Designing a minibinder against Ciona poly [ADP-ribose] polymerase

This site poses a problem of mixed chemistry. Leucines and aromatic rings lie among charged side chains, serines and exposed strand backbone, so a binder must cover oily surface while giving polar groups suitable partners. The candidate is an 89-residue minibinder that meets the site with a helix, a strand and loops.

Target sequence: LERIQNVALYKQFLAQEEKVKNKMARAGVQNPVTRELFHGTSTDVCANIYKDGFDRSHAGKNATAYGKGVYFAVQSSYSHGFTSPGRNGYRTMFLAKVITGEYCQGDSSMITAPTKPGGFKNELYDSVVNDMGNPEMFVVFKDASVYPDYVLTYS

Starting binder: QKKIKFSQLSSKVKKFLRSVLKEVLGYTEEETTDEGIEELGLNIEEEEVDPNSKFPFDGPPDEEPEDENEVYIKRLKQKLVPKGESLNQ

Modelled complex:
């Protein structure tokens, strides 16, 4: 189990989180701004995530059914399906802070979150989901929307 | 190396480990309590990865690092394995 400190990335995340928090407060939205979600991936990409975060190079690597972004699950069992065993059979899973904010239904054509209806000036949704009735997967399209807080090695 | 009990971990870290143990590795709710985790005999040791790192394992970054673009890692030495059942079932 590893904890990641990347101060530059963390400052970027905090700035984005504050922006979204203020936007939701003005709109009277009661949703959580940020969620702690799981991301399963291959072991060989972990160092890139430590250094650069979940940047655009990770978009669509694991799935595209709800858009070409980075996928985060509410349950670790869903994220486990995206892991691959590395050397010695160990797998890697992140616990990430994800700015989910206001979200809508995702689809496979999305390369960004869509514009909010009746919103201020080209304001986009913050994330998209697999199912609006029961969100189990969140997809984000901005590098600043995610902070890789912890990573677990398991088999 | 410093030995850390599961009960000494933050609620966030414990929730993360419990989620993986139950949902992925096939452990029961009772086995993922503080008592159950300790009965599993998990060795949790703080390993120094960067001797210049001052940040805590929990909470916000502790101090301004010498280089804000430098990545610092704190590791707890722990390897989780399946209970002996098929993948998560």

Nothing here has been assayed: all structures and all effects on binding are a model's predictions. Each variant changes the binder and is compared with the reference, the best design up to that point.

1. Would a variant with V24I, D58E and Y72E be expected to outbind the reference? Helical Val24 touches the target's Ser76, His80 and Tyr154, loop residue Asp58 hydrogen-bonds to its Tyr150, and strand residue Tyr72 lies against its Gln5, pairing backbones with it. Result: Probably not; they come out about even, and the reference stays. Ile24 adds the target's Ser77, Glu58 loses its hydrogen bond, and Glu72 keeps only the backbone pairing. Small gains and losses may cancel.

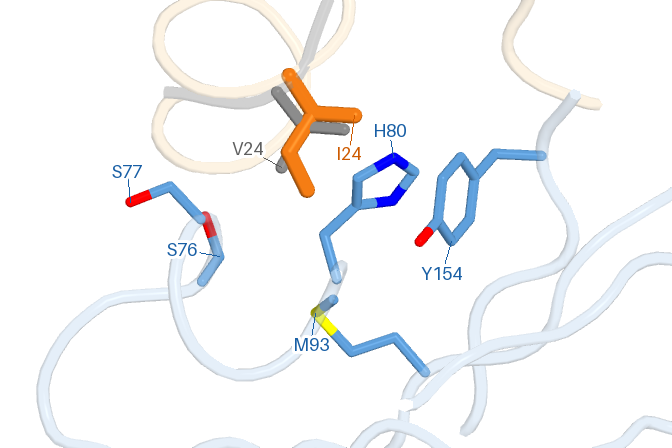
V24I near the target's Ser76, Ser77, His80 and Tyr154, with the old side chain gray, the new one orange and target residues blue. These views use one predicted model apiece and draw its polar contacts as dashes; the discussion ignores those that don't recur across predictions.

2. Would E23R with L80I be worth keeping? Helical Glu23 hydrogen-bonds to the target's Ser76 and Ser77, while loop residue Leu80 rests on its Leu152 and pairs backbones with its Ser155. Result: No, predicted binding declines. The model cannot place this variant reliably. Arginine cannot accept hydrogen bonds through its side chain as glutamate does, and isoleucine branches closer to the backbone than leucine; either could matter.

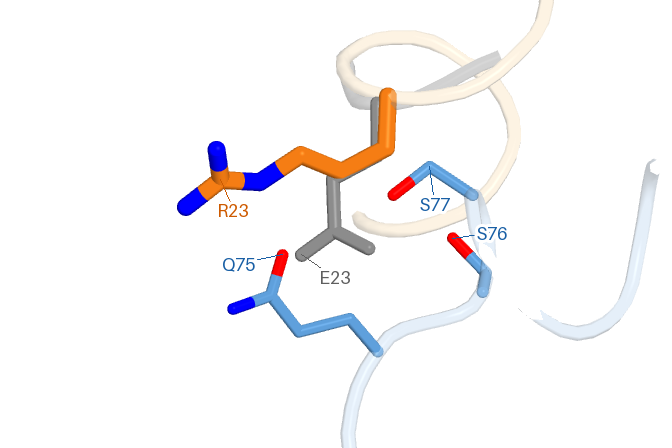
E23R beside the target's Gln75, Ser76 and Ser77.

3. Plainly put, do P56V and G59D help or harm predicted binding? Both loop residues make backbone hydrogen bonds to the target's Arg3. Result: They harm it and are dropped. No dependable structure emerges. Glycine permits backbone angles that other residues find costly, so losing it may distort the loop, though the valine could also contribute.

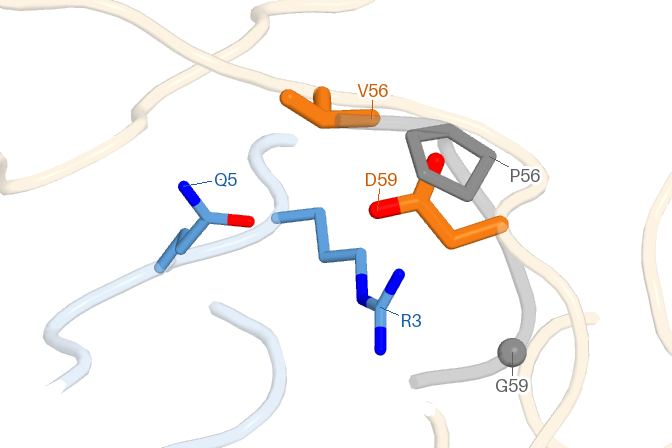
P56V and G59D near the target's Arg3 and Gln5.

4. Would N69H and K79H likely compromise the binder's hold? Both sit in loops, where Asn69 has no lasting target contact and Lys79 leans on the target's Tyr90. Result: Yes, a weaker hold is predicted, and the reference stays. The variant's position is uncertain, and the sparse original contacts do not explain the decline.

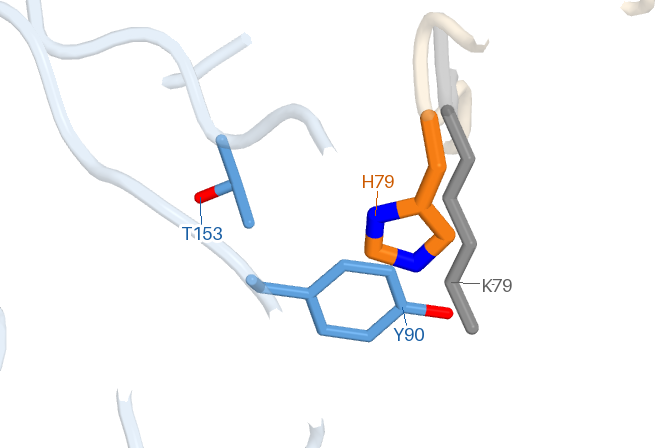
K79H with the target's Tyr90 and Thr153.

5. If built, would a variant with L80V and L87M beat the reference? Leu80 covers the target's Leu152 and bonds to its Ser155 backbone, while loop residue Leu87 has no regular partner on the target. Result: Probably not; its predicted binding falls short. No clear binding geometry emerges. The shorter, branched valine may fit poorly against the target's Leu152, although an effect of Met87 cannot be excluded.

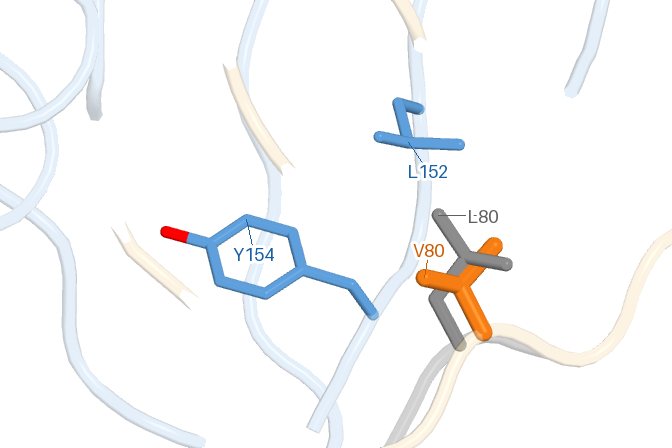
L80V beside the target's Leu152 and Tyr154.

6. Would E23W, L25P and L80I be worth adopting? Glu23 bonds to the target's serine pair, helical Leu25 grazes its Tyr154 and Ser155, and Leu80 meets its Leu152 and Ser155. Result: No, computed binding drops, with no trustworthy placement. Tryptophan is bulky for this polar spot, and proline tends to break helices. Every variant replacing Leu80 has lost ground, but always with other changes present.

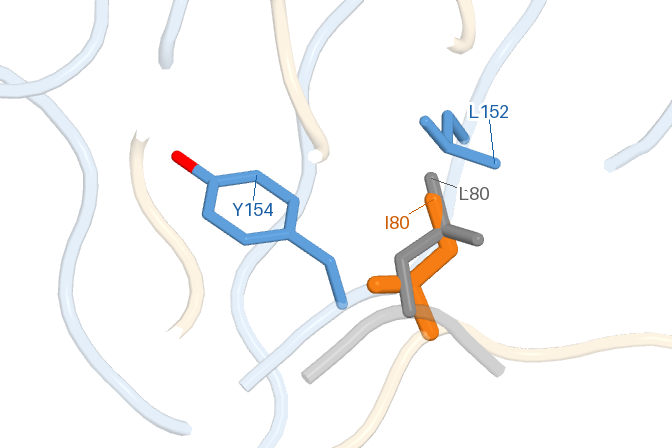
L80I next to the target's Leu152 and Tyr154.

7. Are F57M and P61I predicted to help or harm binding? In the long loop, Phe57 touches the target's Leu1, Arg3 and Tyr150, making backbone hydrogen bonds to the latter two, and Pro61 touches its Gln5 and Tyr10. Result: They help, and this variant becomes the reference. Met57 loses the Leu1 contact and the bond to Arg3, while Ile61 keeps proline's partners and also reaches the target's Tyr147. Elsewhere, binder Gln78 meets target Leu1, and binder Lys79 leaves target Tyr90. Wider coverage of the tyrosines may explain the gain, but neither change is tested alone.

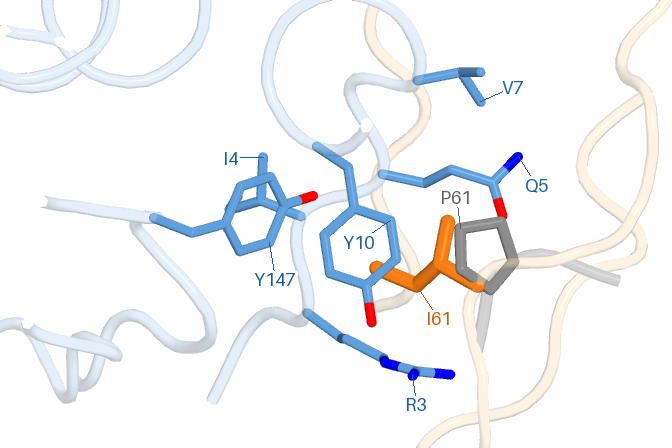
P61I among the target's Gln5, Val7, Tyr10 and Tyr147.

8. Would V13E and K74H be likely to loosen the binder's grip? Helical Val13 sits against the target's Tyr150, and strand residue Lys74 pairs backbones with its Arg3. Result: Yes, the predicted grip is far weaker, so both are discarded. The model finds no convincing arrangement. Burying a carboxylate against a tyrosine ring is a plausible cost, and histidine might also disturb the strand.

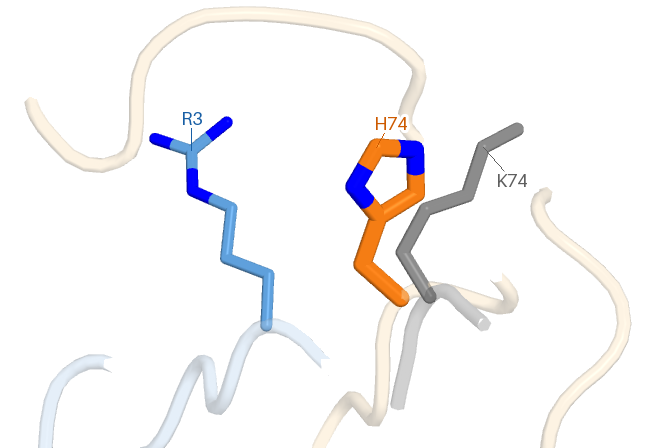
K74H beside the target's Arg3.

9. Would a variant carrying K12R and L17R be predicted to bind better than the reference? In the helix, Lys12 forms salt bridges with the target's Glu36 and Asp149, touches its Leu95 and Tyr150, and lies near its like-charged Lys97. Leu17 contacts the target's Leu152. Result: Probably not; it is predicted to fall short, and its placement is unresolved. Arg12 preserves the charge but has a broader tip, while Arg17 brings charge to an oily contact, perhaps the greater penalty.

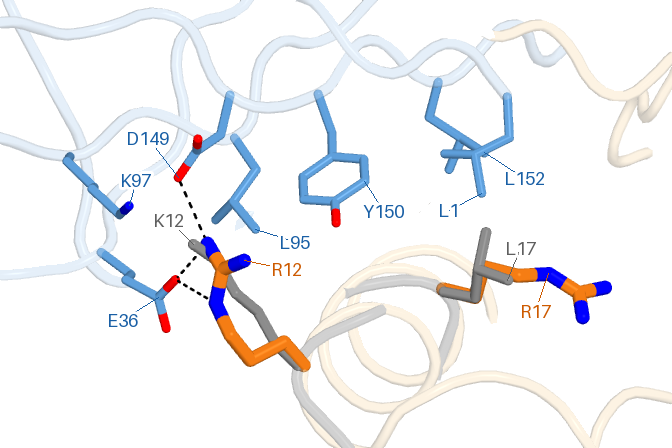
K12R and L17R with the target's Glu36, Lys97, Asp149 and Leu152.

10. Is P65V worth keeping? Pro65, in the long loop, lies against the target's Val7. Result: Yes, predicted binding improves, making this the reference. Val65 retains that contact, while binder Glu63 now meets the target's Tyr10 and Lys11, and binder Glu68 also settles against Lys11. Removing proline's rigid ring may let the loop fit the target's helix more closely.

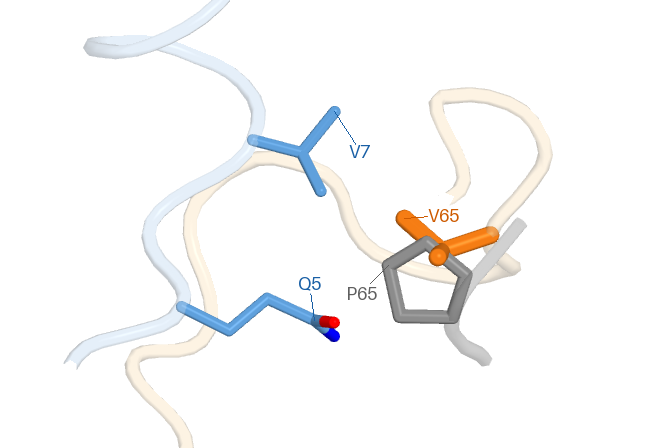
P65V near the target's Gln5 and Val7.

11. Do L17R and V20S help or harm binding in the model? Both helical residues touch the target's Leu152, and Val20 also meets its Tyr154. Result: They harm it greatly and are rejected. No reliable complex is obtained. Two polar substitutions probably strip the target's Leu152 of hydrophobic cover, consistent with the earlier decline involving L17R.

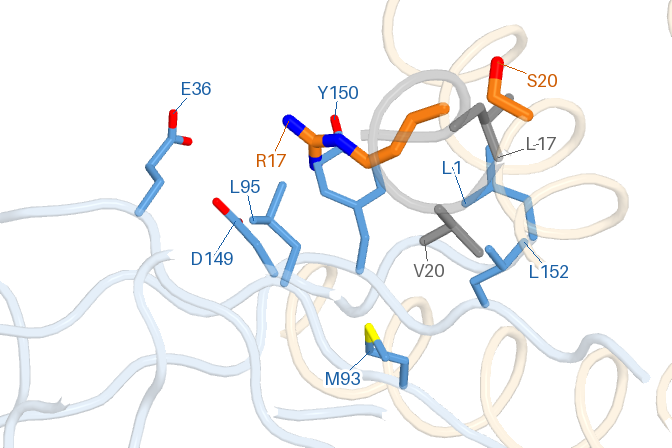
L17R and V20S near the target's Leu95, Tyr150 and Leu152.

12. Would P56D likely compromise the hold on the target? Pro56 makes a backbone hydrogen bond from its loop to the target's Arg3. Result: Unlikely; the predicted hold stays about the same, and the reference is kept. Asp56 preserves the bond but forms no salt bridge with that arginine. The backbone seems to do the work here, which suggests that losing proline was not itself the trouble with P56V and G59D.

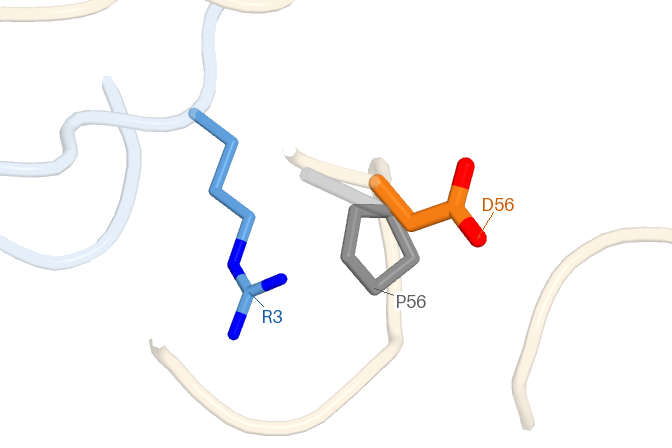
P56D beside the target's Arg3.

13. Would a variant with F55D and P56E outdo the reference? Loop residue Phe55 lies across the target's Arg3, Ile4 and Gln5, and Pro56 bonds to that same arginine. Result: Probably not; predicted binding falls far short, and the model cannot settle on a fit. Since position 56 tolerates aspartate, losing hydrophobic cover at 55 is the likelier cause, though adjacent negative charges could also upset the loop.

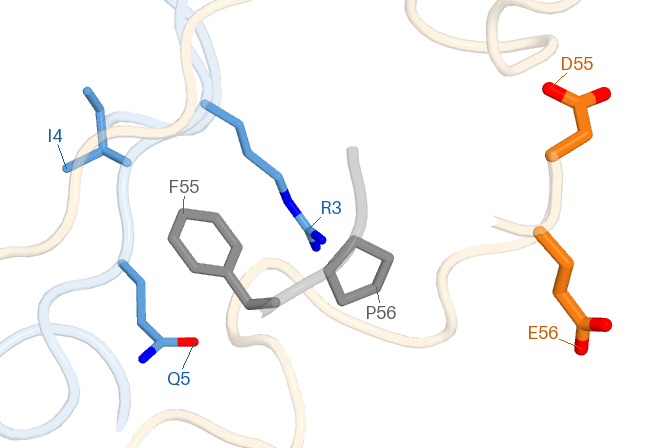
F55D and P56E along the target's Arg3, Ile4 and Gln5.

14. Would the loop changes D50N, F55L and E63L be worth adopting? Asp50 makes no consistent target contact, Phe55 covers the target's Arg3, Ile4 and Gln5, and Glu63 touches its Tyr10 and Lys11. Result: Yes, computed binding improves, and all three enter the reference. Asn50 still has no steady partner, Leu55 keeps Arg3 and Gln5, and Leu63 adds the target's Leu14. Binder Val13 also gains target Leu1, while binder Gln78 loses a hydrogen bond to the target's Thr153 backbone. The extra leucine-to-leucine contact may drive the gain, though it is not isolated.

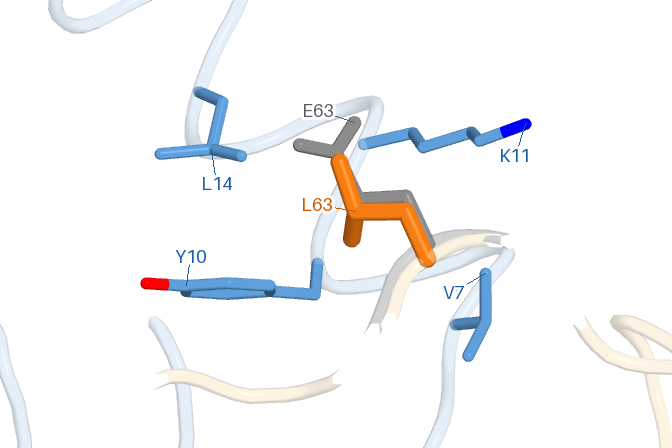
E63L with the target's Val7, Tyr10, Lys11 and Leu14.

15. Put plainly, are F16L and E23Q expected to help or harm binding? In the helix, Phe16 nestles among the target's Leu1, Phe38, Leu95, Tyr150 and Leu152, and Glu23 hydrogen-bonds to its Ser76. Result: They help, and both are kept. Leu16 retains those partners except Leu152. Gln23 keeps the Ser76 bonds, adds one to the target's Ser77 backbone, and lies against its Gln75 and Ser77. Binder Leu80 gains target Tyr154, while binder Gln78 stops resting on target Leu1. A neutral amide that both donates and accepts hydrogen bonds may suit the serines, but the leucine could share the credit.

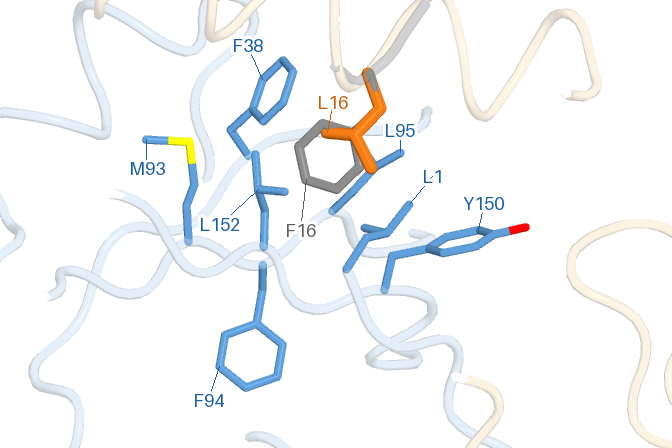
F16L among the target's Leu1, Phe38, Leu95, Tyr150 and Leu152.

The best design overall carries F16L, E23Q, D50N, F55L, F57M, P61I, E63L and P65V. It is predicted to bind far better than the starting design, and its interface is modelled with confidence.

Final binder: QKKIKFSQLSSKVKKLLRSVLKQVLGYTEEETTDEGIEELGLNIEEEEVNPNSKLPMDGPIDLEVEDENEVYIKRLKQKLVPKGESLNQ

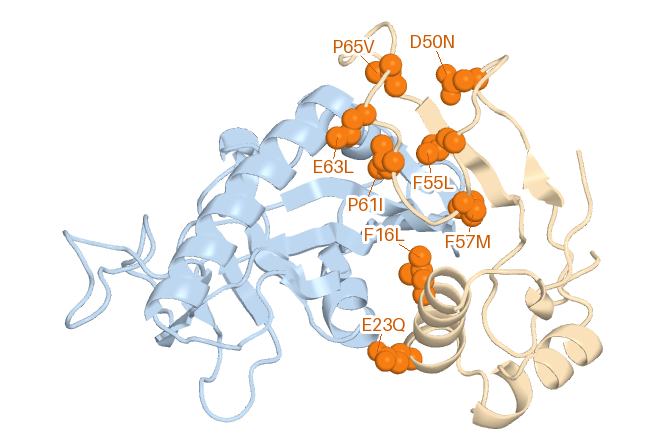
The whole final complex, with the target pale blue, the binder pale orange and the side chains that differ from the start as orange spheres.

What does this target want from a binder? On the binder's helix, the predictions favor hydrophobic side chains at 13, 16, 17, 20 and 24, along the target surface running from Leu1 and Tyr150 to Leu152 and Tyr154. They favor Lys12 facing the target's Glu36 and Asp149, and Gln23 beside its Ser76 and Ser77. Binder residues 72, 74 and 76 pair backbones with the target's Gln5, Arg3 and Leu1, and Leu80 does so with its Ser155.

In the long loop, the predictions favor nonpolar side chains at 55, 57, 61, 63 and 65, covering the target's Arg3, Gln5, Val7, Tyr10, Leu14 and Tyr147. They disfavor charge at binder positions 13, 17 and 55, a polar residue at 20, arginine or tryptophan at 23, proline at 25, and replacing Gly59 or Leu80. These warnings all come from combined changes, so each is an inference.